# Reading a nanobody interface, one mutation at a time

The target is a LuxR C-terminal-related transcriptional regulator from Priestia, possibly a single domain of it, and the binder is a nanobody.

Target sequence: MDQTEKLLIGIENVLSIASELVDEVSRLKDVEEECRILKEKLFLKQFSKAEKEVFALALDGHSISEMQEILYKAKDTIKMQRRSILQKLNASSMSEAVQQFKNIS

Starting design: EVQLVESGGGLVQAGGSLRLSCVASGITIDDDLLAWYRQPPGNERDWVATIVGGNTLYADSVKGRFTVSRDNAKNTLYLQMNSLEPEDTATYYCWDATNAIWGQGTLVTVSS

Folding the sequences together gives this model.
Amino acid sequence: MDQTEKLLIGIENVLSIASELVDEVSRLKDVEEECRILKEKLFLKQFSKAEKEVFALALDGHSISEMQEILYKAKDTIKMQRRSILQKLNASSMSEAVQQFKNIS
Amino acid sequence: EVQLVESGGGLVQAGGSLRLSCVASGITIDDDLLAWYRQPPGNERDWVATIVGGNTLYADSVKGRFTVSRDNAKNTLYLQMNSLEPEDTATYYCWDATNAIWGQGTLVTVSS
């Protein structure tokens, strides 16, 4: 076997190992994504439908006034739902609540 | 079985247009708060647009270029993306916030 054939065999071995590593990284990324999805579901499951909508708008940075307009709800209703979210999360602010959700990943 | 399935992503040149679809099955989305998010490569998931009732909201970066809409008869959420820029390259996800359900994502690549 000449030097060219030995080199080609070596290149093939490296490519095979790289392919196996790519497959394993892909599998690990799939598992991580599934875990994140489940954690998000468990986090949000403690909220009512109305609370989930308030939380989604807060996650996107909308003010209580914007939530009032978007959801067609009184300001006091939005504040009550916000308070319920904070109590369920044992959080002192909506910023903290949003950060808890963002830290799930 | 409840799921949201995005489609319509692909490769498009800068200045082009795409329409993304998000079809819901196992639930109806009629009165739900629905949103589009996108995740650029190597970055966090960013909010793009929201629709609830007759109201729509857009991130500043997409205002005037993107339009979110809903067809209740088809149980489908849409995102019309016009004047696409390379910065719009991302995986786009639909979200039903009312039921806390994400779609699987569809990749949009905008080449210069």
């Amino acid at each position: 076997m000449d030097q060219t054939e030995k080199l080609l065999i070596g290149i093939e071995n490296v490519l095979s190992i790289a392919s196996e590593l790519v497959d394993e990284v892909s599998r690990l990324k799939d598992v991580e994504e599934e875990c994140r999805i489940l954690k998000e579901k468990l986090f949000l499951k403690q909220f009512s439908k109305a609370e989930k909508e308030v939380f989604a708008l807060a996650l996107d940075g909308h003010s209580i006034s914007e939530m009032q307009e978007i959801l067609y709800k009184a300001k006091d209703t939005i504040k009550m739902q916000r308070r319920s979210i904070l109590q369920k999360l044992n959080a002192s602010s909506m910023s903290e609540a949003v950060q808890q959700f963002k830290n799930i990943s | 079985e409840v799921q949201l399935v995005e489609s319509g992503g692909g490769l498009v040149q800068a200045g082009g247009s795409l329409r993304l679809s998000c079809v819901a099955s196992g639930i109806t989305i009629d009165d739900d708060l629905l949103a589009w998010y996108r995740q650029p490569p190597g970055n966090e998931r960013d909010w793009v647009a929201t629709i609830v009732g007759g109201n729509t909201l857009y991130a500043d970066s997409v205002k005037g270029r993107f339009t979110v809409s809903r067809d209740n008869a088809k149980n489908t959420l849409y995102l019309q993306m016009n004047s696409l820029e390379p910065e719009d390259t991302a995986t786009y996800y639909c979200w039903d916030a009312t039921n806390a359900i994400w779609g699987q994502g569809t990749l949009v690549t905008v080449s210069s």

Every structure and binding effect described here comes from computer prediction, with no laboratory measurement behind it. Residues are numbered sequentially along each chain, without an antibody numbering scheme.

The starting design sits against a mostly helical surface. In CDR1, L33 rests on the target's E53 and L57. In CDR2, V52, N55 and L57 gather around target I70, with N55 hydrogen bonding to the backbone of target E69 and I70. CDR3 residues W95, T98 and A100 cover the target's L44, K49, K52 and E53. From the framework, Y37 and W47 hydrogen bond to target D60 and W102 to target E40, while R45 forms a salt bridge with target E33.

## 1. T to A at position 56

Is this CDR2 mutant predicted to strengthen or weaken binding?

Prediction: Strengthen it.

Threonine has no steady target contact, whereas alanine grazes target I70. Elsewhere, the binder's D31 gains a backbone hydrogen bond to target K49, and L33 and Y37 gain packing, though R45 loses its salt bridge and T98 its hydrogen bond to target E53. The benefit may come from a small resettling of the interface. This mutant becomes the working design.

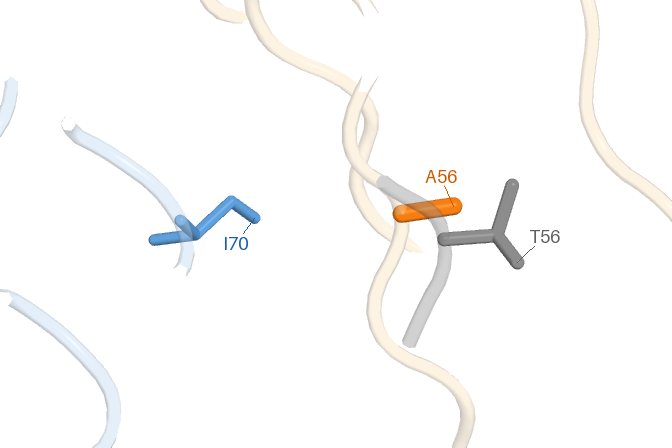
T to A at position 56 near target I70, with the old side chain gray, the new one orange and target residues blue. Here and below, any dashes link polar atoms that lie close in one sampled model; some don't hold up in repeat predictions, and the text doesn't count them.

## 2. N to S at position 55

Does this CDR2 mutation help or hurt?

Prediction: It hurts badly.

Asparagine hydrogen bonds to the backbone of target E69 and I70 and lies against I70 and Y72. With serine, no reliable complex emerges. The shorter side chain probably cannot span the same gap.

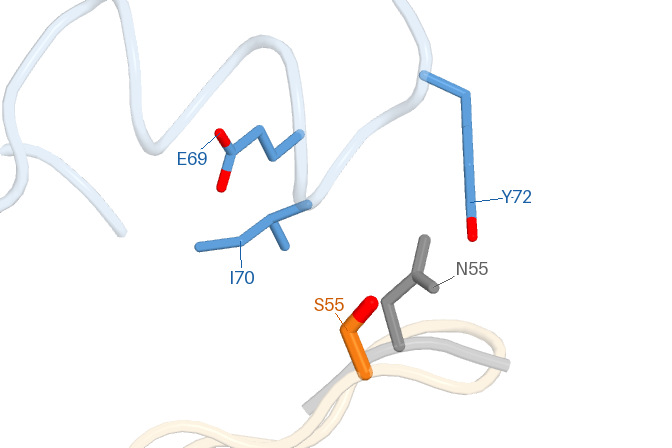
N to S at position 55, with target E69, I70 and Y72.

## 3. G to D at position 54

What affinity change is expected from this CDR2 mutation?

Prediction: A decrease.

Neither glycine nor aspartate holds a steady contact with the target, so the contacts leave this loss unexplained.

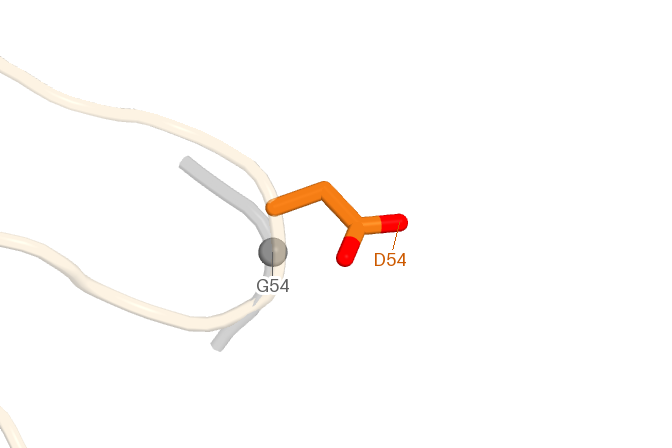
G to D at position 54, with no target residue close enough to draw.

## 4. N to D at position 55

Imagine changing only this amide to an acid. How would affinity compare with the working design?

Prediction: Much lower.

The binder no longer finds a convincing placement. Aspartate matches asparagine in size but cannot donate hydrogen bonds to backbone carbonyls, and it brings negative charge near target E69. Either could explain the loss.

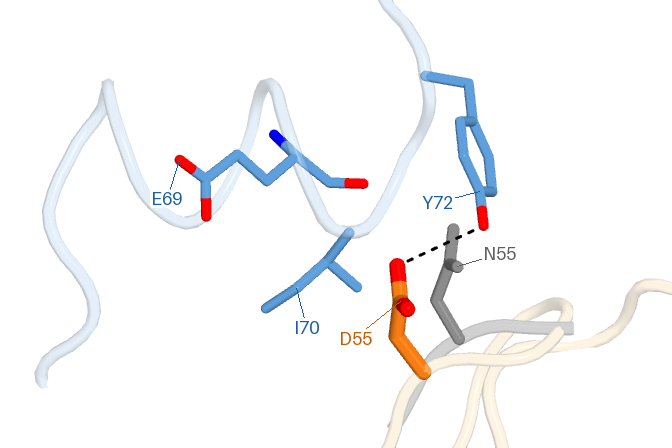
N to D at position 55, with target E69, I70 and Y72.

## 5. A to G at position 56

Is removing this methyl group predicted to strengthen or weaken binding?

Prediction: Weaken it greatly.

Alanine only brushes target I70, yet the glycine mutant has no dependable pose. Since threonine also supports a complex, glycine's flexibility may be the problem, loosening CDR2.

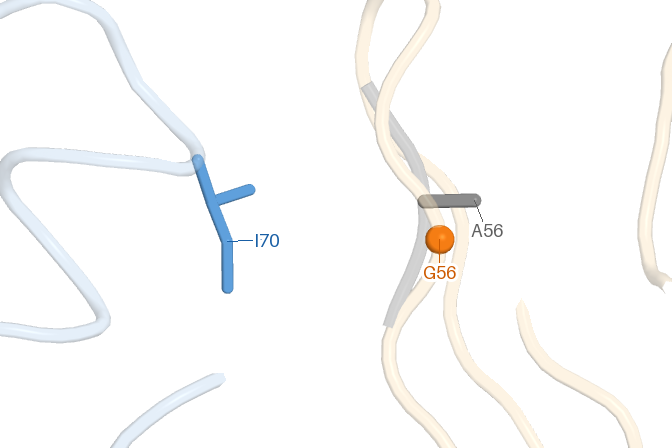
A to G at position 56, beside target I70.

## 6. L to P at position 33

Does proline in CDR1 help or hurt?

Prediction: It hurts severely.

Leucine nestles against the target's E53, A56 and L57. With proline, the docking becomes uncertain. Its ring has less reach and restricts the backbone, which probably spoils that fit.

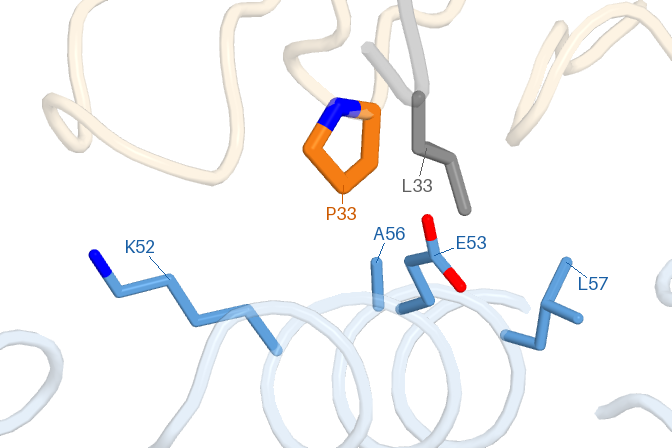
L to P at position 33, with target K52, E53, A56 and L57.

## 7. L to N at position 33

What affinity change is expected from an amide here?

Prediction: A large decrease.

This mutant also lacks a trustworthy pose. Asparagine branches like leucine but is polar, and likely makes a poor partner for the target's nonpolar A56 and L57.

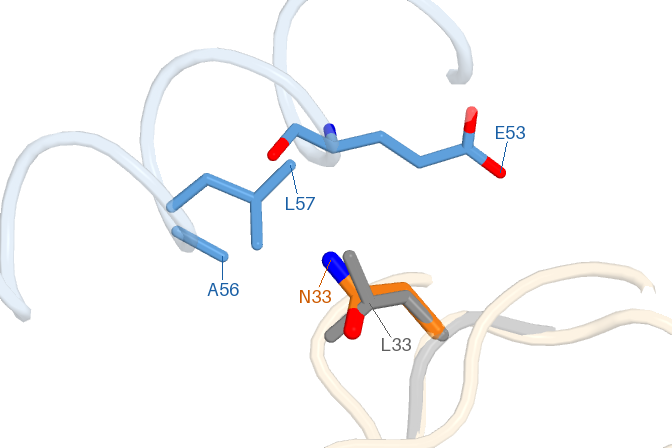
L to N at position 33, laid onto the earlier design's pose, with target E53, A56 and L57.

## 8. L to V at position 57

Suppose only this CDR2 side chain is shortened. How would affinity compare?

Prediction: Roughly unchanged.

Valine covers target H62 and I70 just as leucine does, although the binder's Y37 loses its packing against target D60. The smaller hydrophobic group seems sufficient, but the working design keeps leucine.

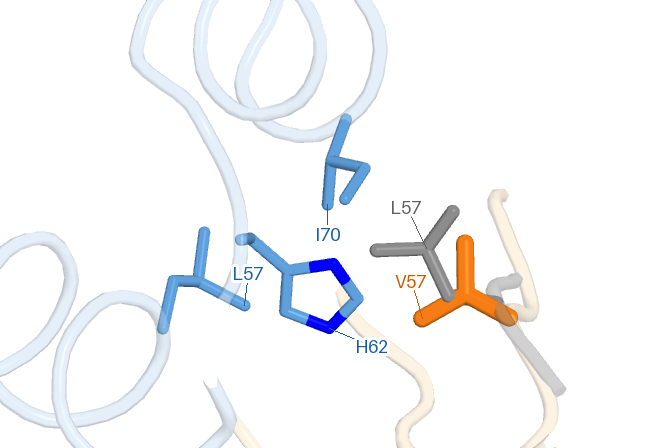
L to V at binder position 57, with the target's L57, H62 and I70.

## 9. L to F at position 33

Is an aromatic ring here predicted to strengthen or weaken binding?

Prediction: Weaken it sharply.

Leucine's packing on the target's E53, A56 and L57 gives way to an unsettled complex. Phenylalanine is hydrophobic too, so its bulk or flat shape is the likely difficulty.

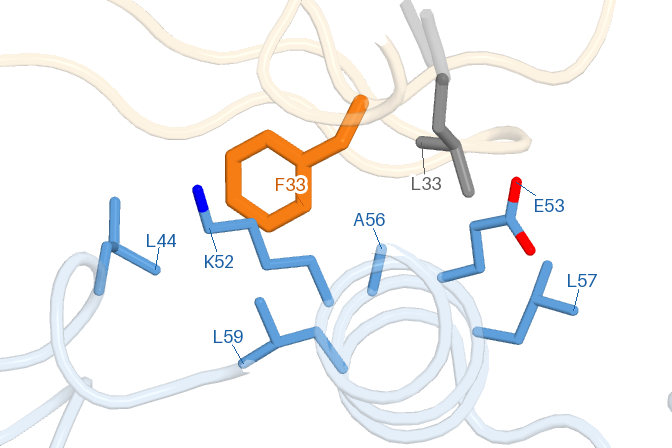
L to F at position 33, with target L44, K52, E53, A56, L57 and L59.

## 10. D to Q at position 31

Does this CDR1 mutation help or hurt?

Prediction: Neither.

D31's backbone hydrogen bond to target K49 is replaced by glutamine's faint contact with target E53. The binder's T98 regains its hydrogen bond to E53 but loses a backbone bond to target K52, while L33 and A100 shed some packing. The exchanges appear to cancel, and aspartate stays.

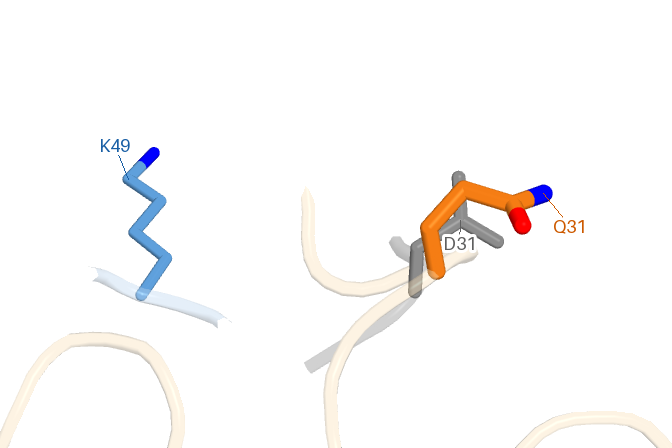
D to Q at position 31, beside target K49.

## 11. L to I at position 57

What affinity change is expected from leucine's isomer?

Prediction: A decrease.

Isoleucine still meets target H62 and I70, but the binder's T98 loses its backbone hydrogen bond to target K52. Valine shares isoleucine's early branching and is tolerated, so branching alone is an unlikely cause. The local contacts offer no clear answer.

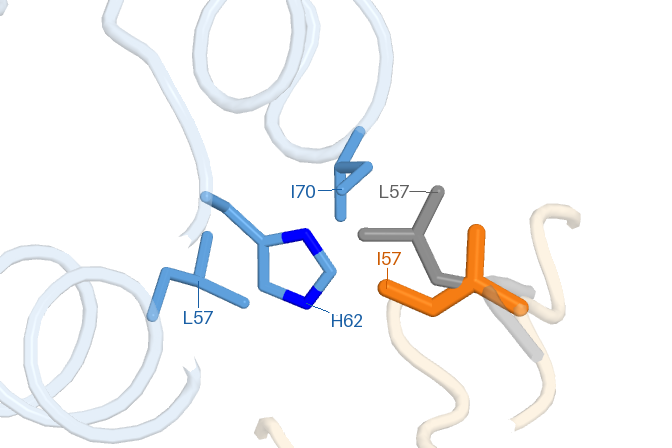
L to I at binder position 57, with the target's L57, H62 and I70.

## 12. D to Y at position 32

Picture the working design with just this CDR1 change. How would affinity compare?

Prediction: Far lower.

Aspartate makes only glancing contact with target K49, yet tyrosine leaves the binding mode unresolved. Losing a negative charge near that lysine could matter, as could crowding from the ring.

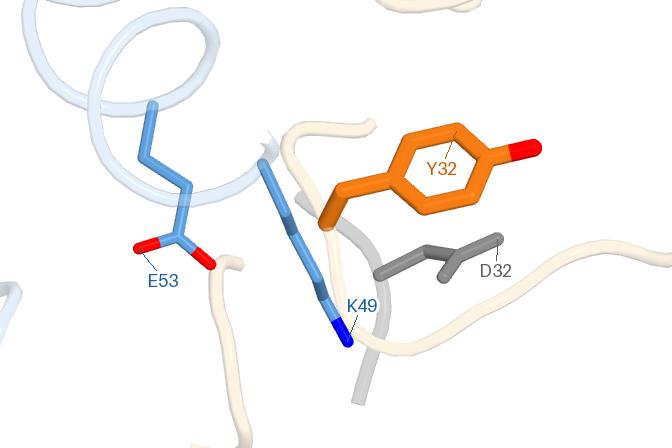
D to Y at position 32, with target K49 and E53.

## 13. N to Y at position 55

Is this larger side chain predicted to strengthen or weaken binding?

Prediction: Weaken it greatly.

No credible arrangement replaces asparagine's contacts with target E69, I70 and Y72. Taken with serine and aspartate, this suggests the position needs both the dimensions and the hydrogen bond donor of asparagine's amide.

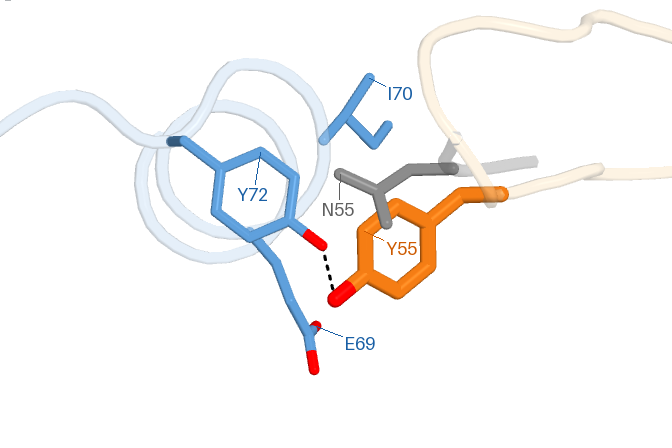
N to Y at position 55, with target E69, I70 and Y72.

## 14. W to Y at position 95

Does this CDR3 mutation help or hurt?

Prediction: It helps a great deal.

In the working design, tryptophan leans on target A56, while tyrosine just skims target L44. The binder's R45 recovers its salt bridge with target E33, and T98 packs against and hydrogen bonds to target E53. Binder D31, L33 and V52 each lose a contact. The smaller ring may let the surfaces settle together more favorably. This mutant becomes the working design.

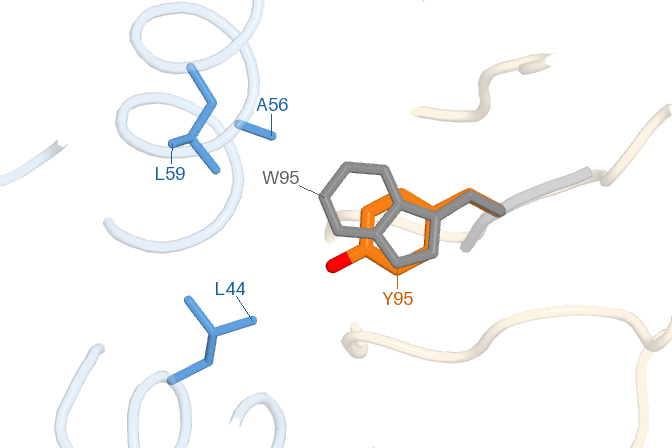
W to Y at position 95, with target L44, A56 and L59.

## 15. V to H at position 52

What affinity change is expected from this CDR2 mutation?

Prediction: An increase.

Valine now contacts only target I70. Histidine hydrogen bonds to that residue's backbone and lies against I70, L71 and Y72. The binder's G54 and N55 gain backbone hydrogen bonds to target Y72, and L33 reaches target L71, though T50 and A100 lose packing. A ring that also donates a hydrogen bond seems well suited to this helix end. The mutation joins the working design.

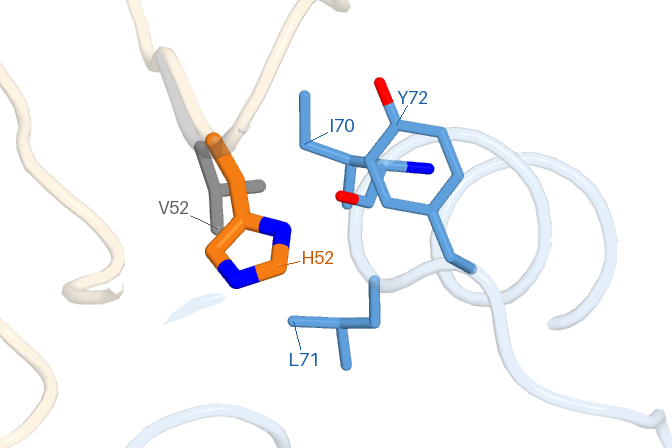
V to H at position 52, with target I70, L71 and Y72.

## 16. T to Y at position 98

Imagine this as the only change, in CDR3. How would affinity compare with the working design?

Prediction: Lower.

Threonine packs against target K49 and E53 and hydrogen bonds to E53. Tyrosine keeps K49 and adds a backbone bond to target K52, but gives up E53. Binder D32 gains a salt bridge with K49, while L33, H52 and G54 lose contacts with target L71 or Y72. The larger side chain may tilt the binder away from that patch.

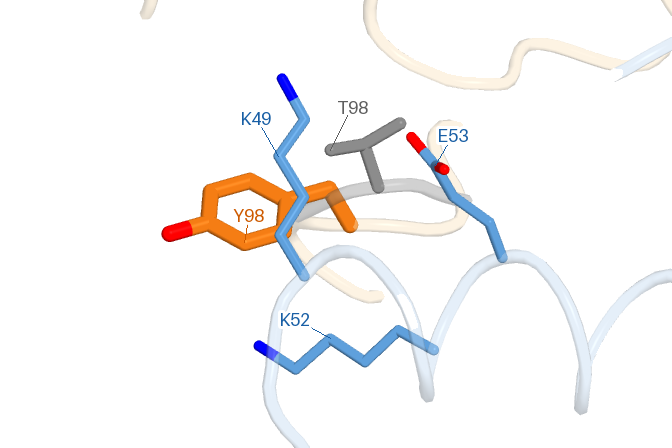
T to Y at position 98, with target K49, K52 and E53.

## 17. G to A at position 53

Is adding a methyl group in CDR2 predicted to strengthen or weaken binding?

Prediction: Neither; it stays about the same.

Alanine rests on target Y72, which glycine scarcely reaches, but the binder's G54 and N55 lose their backbone hydrogen bonds to it. The trade looks even, and glycine stays.

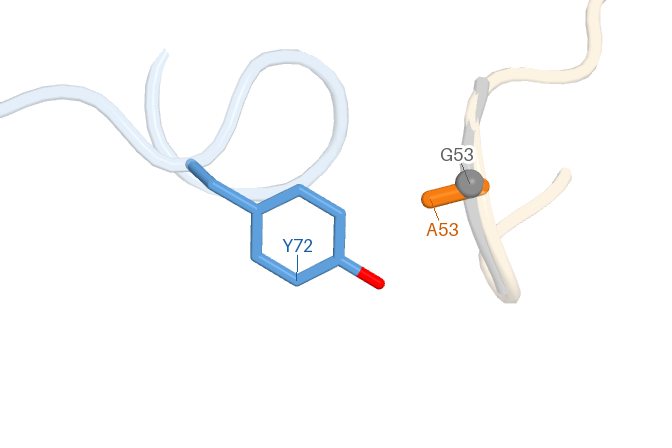
G to A at position 53, beside target Y72.

## 18. G to D at position 54

In the current working design, does this mutation help or hurt?

Prediction: Neither.

Both residues hydrogen bond to target Y72 through the backbone, which needs no particular side chain. The same mutation lowers predicted affinity in mutant 3, where that bond is absent, so its effect appears to depend on context. Glycine is retained.

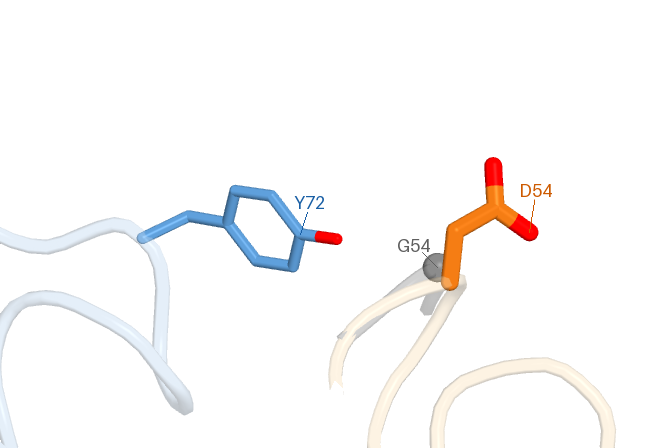
G to D at position 54, beside target Y72.

## 19. L to I at position 33

What affinity change is expected from this swap of isomers?

Prediction: A large decrease.

Leucine now fits against the target's E53, L57 and L71, whereas isoleucine yields no well-defined complex. With size and hydrophobicity matched, shape is the likely requirement.

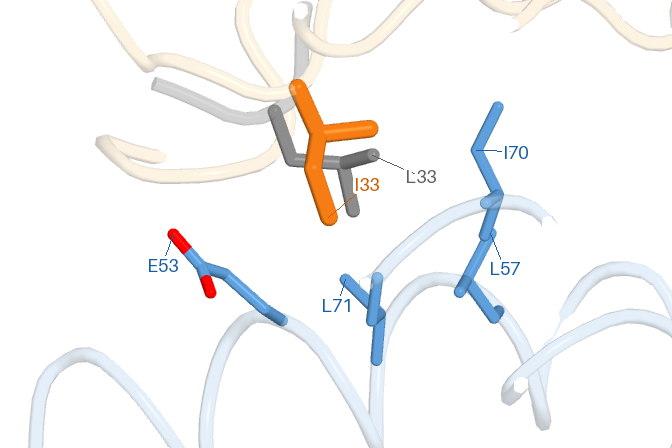
L to I at position 33, with target E53, L57, I70 and L71.

## What the predictions favor

The best design carries T to A at position 56, W to Y at position 95 and V to H at position 52. Its modelled interface is confident, and it is predicted to bind far better than the start.

Final design: EVQLVESGGGLVQAGGSLRLSCVASGITIDDDLLAWYRQPPGNERDWVATIHGGNALYADSVKGRFTVSRDNAKNTLYLQMNSLEPEDTATYYCYDATNAIWGQGTLVTVSS

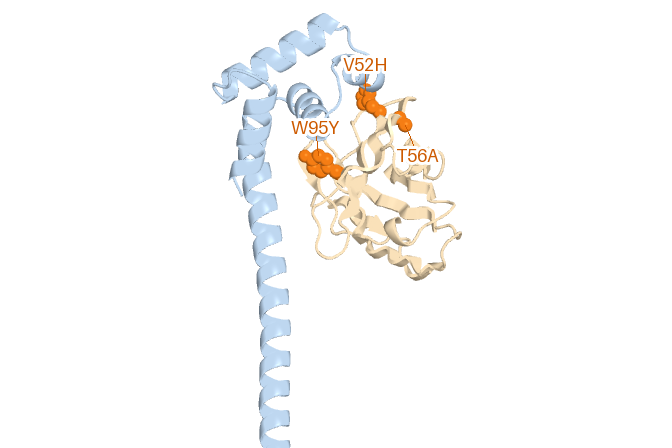
The final complex, with the target pale blue, the binder pale orange and the changed side chains as orange spheres.

The predictions favor leucine at binder position 33, against the target's E53, L57 and L71. Around target E69 to Y72, they favor histidine at 52 and asparagine at 55, which combine packing with hydrogen bonds to the target's backbone. Alanine suits position 56, and leucine or valine at 57 covers target H62 and I70.

In CDR3, tyrosine is preferred over tryptophan at 95, and small, polar threonine at 98 suits target E53. The binder's framework Y37 and W47 stay against target D60, though neither is tested by mutation.

Above all, the predictions advise against replacing the binder's L33 or N55, even with close relatives, and against glycine at 56 or tyrosine at 32. Isoleucine at 57 and tyrosine at 98 carry smaller predicted costs.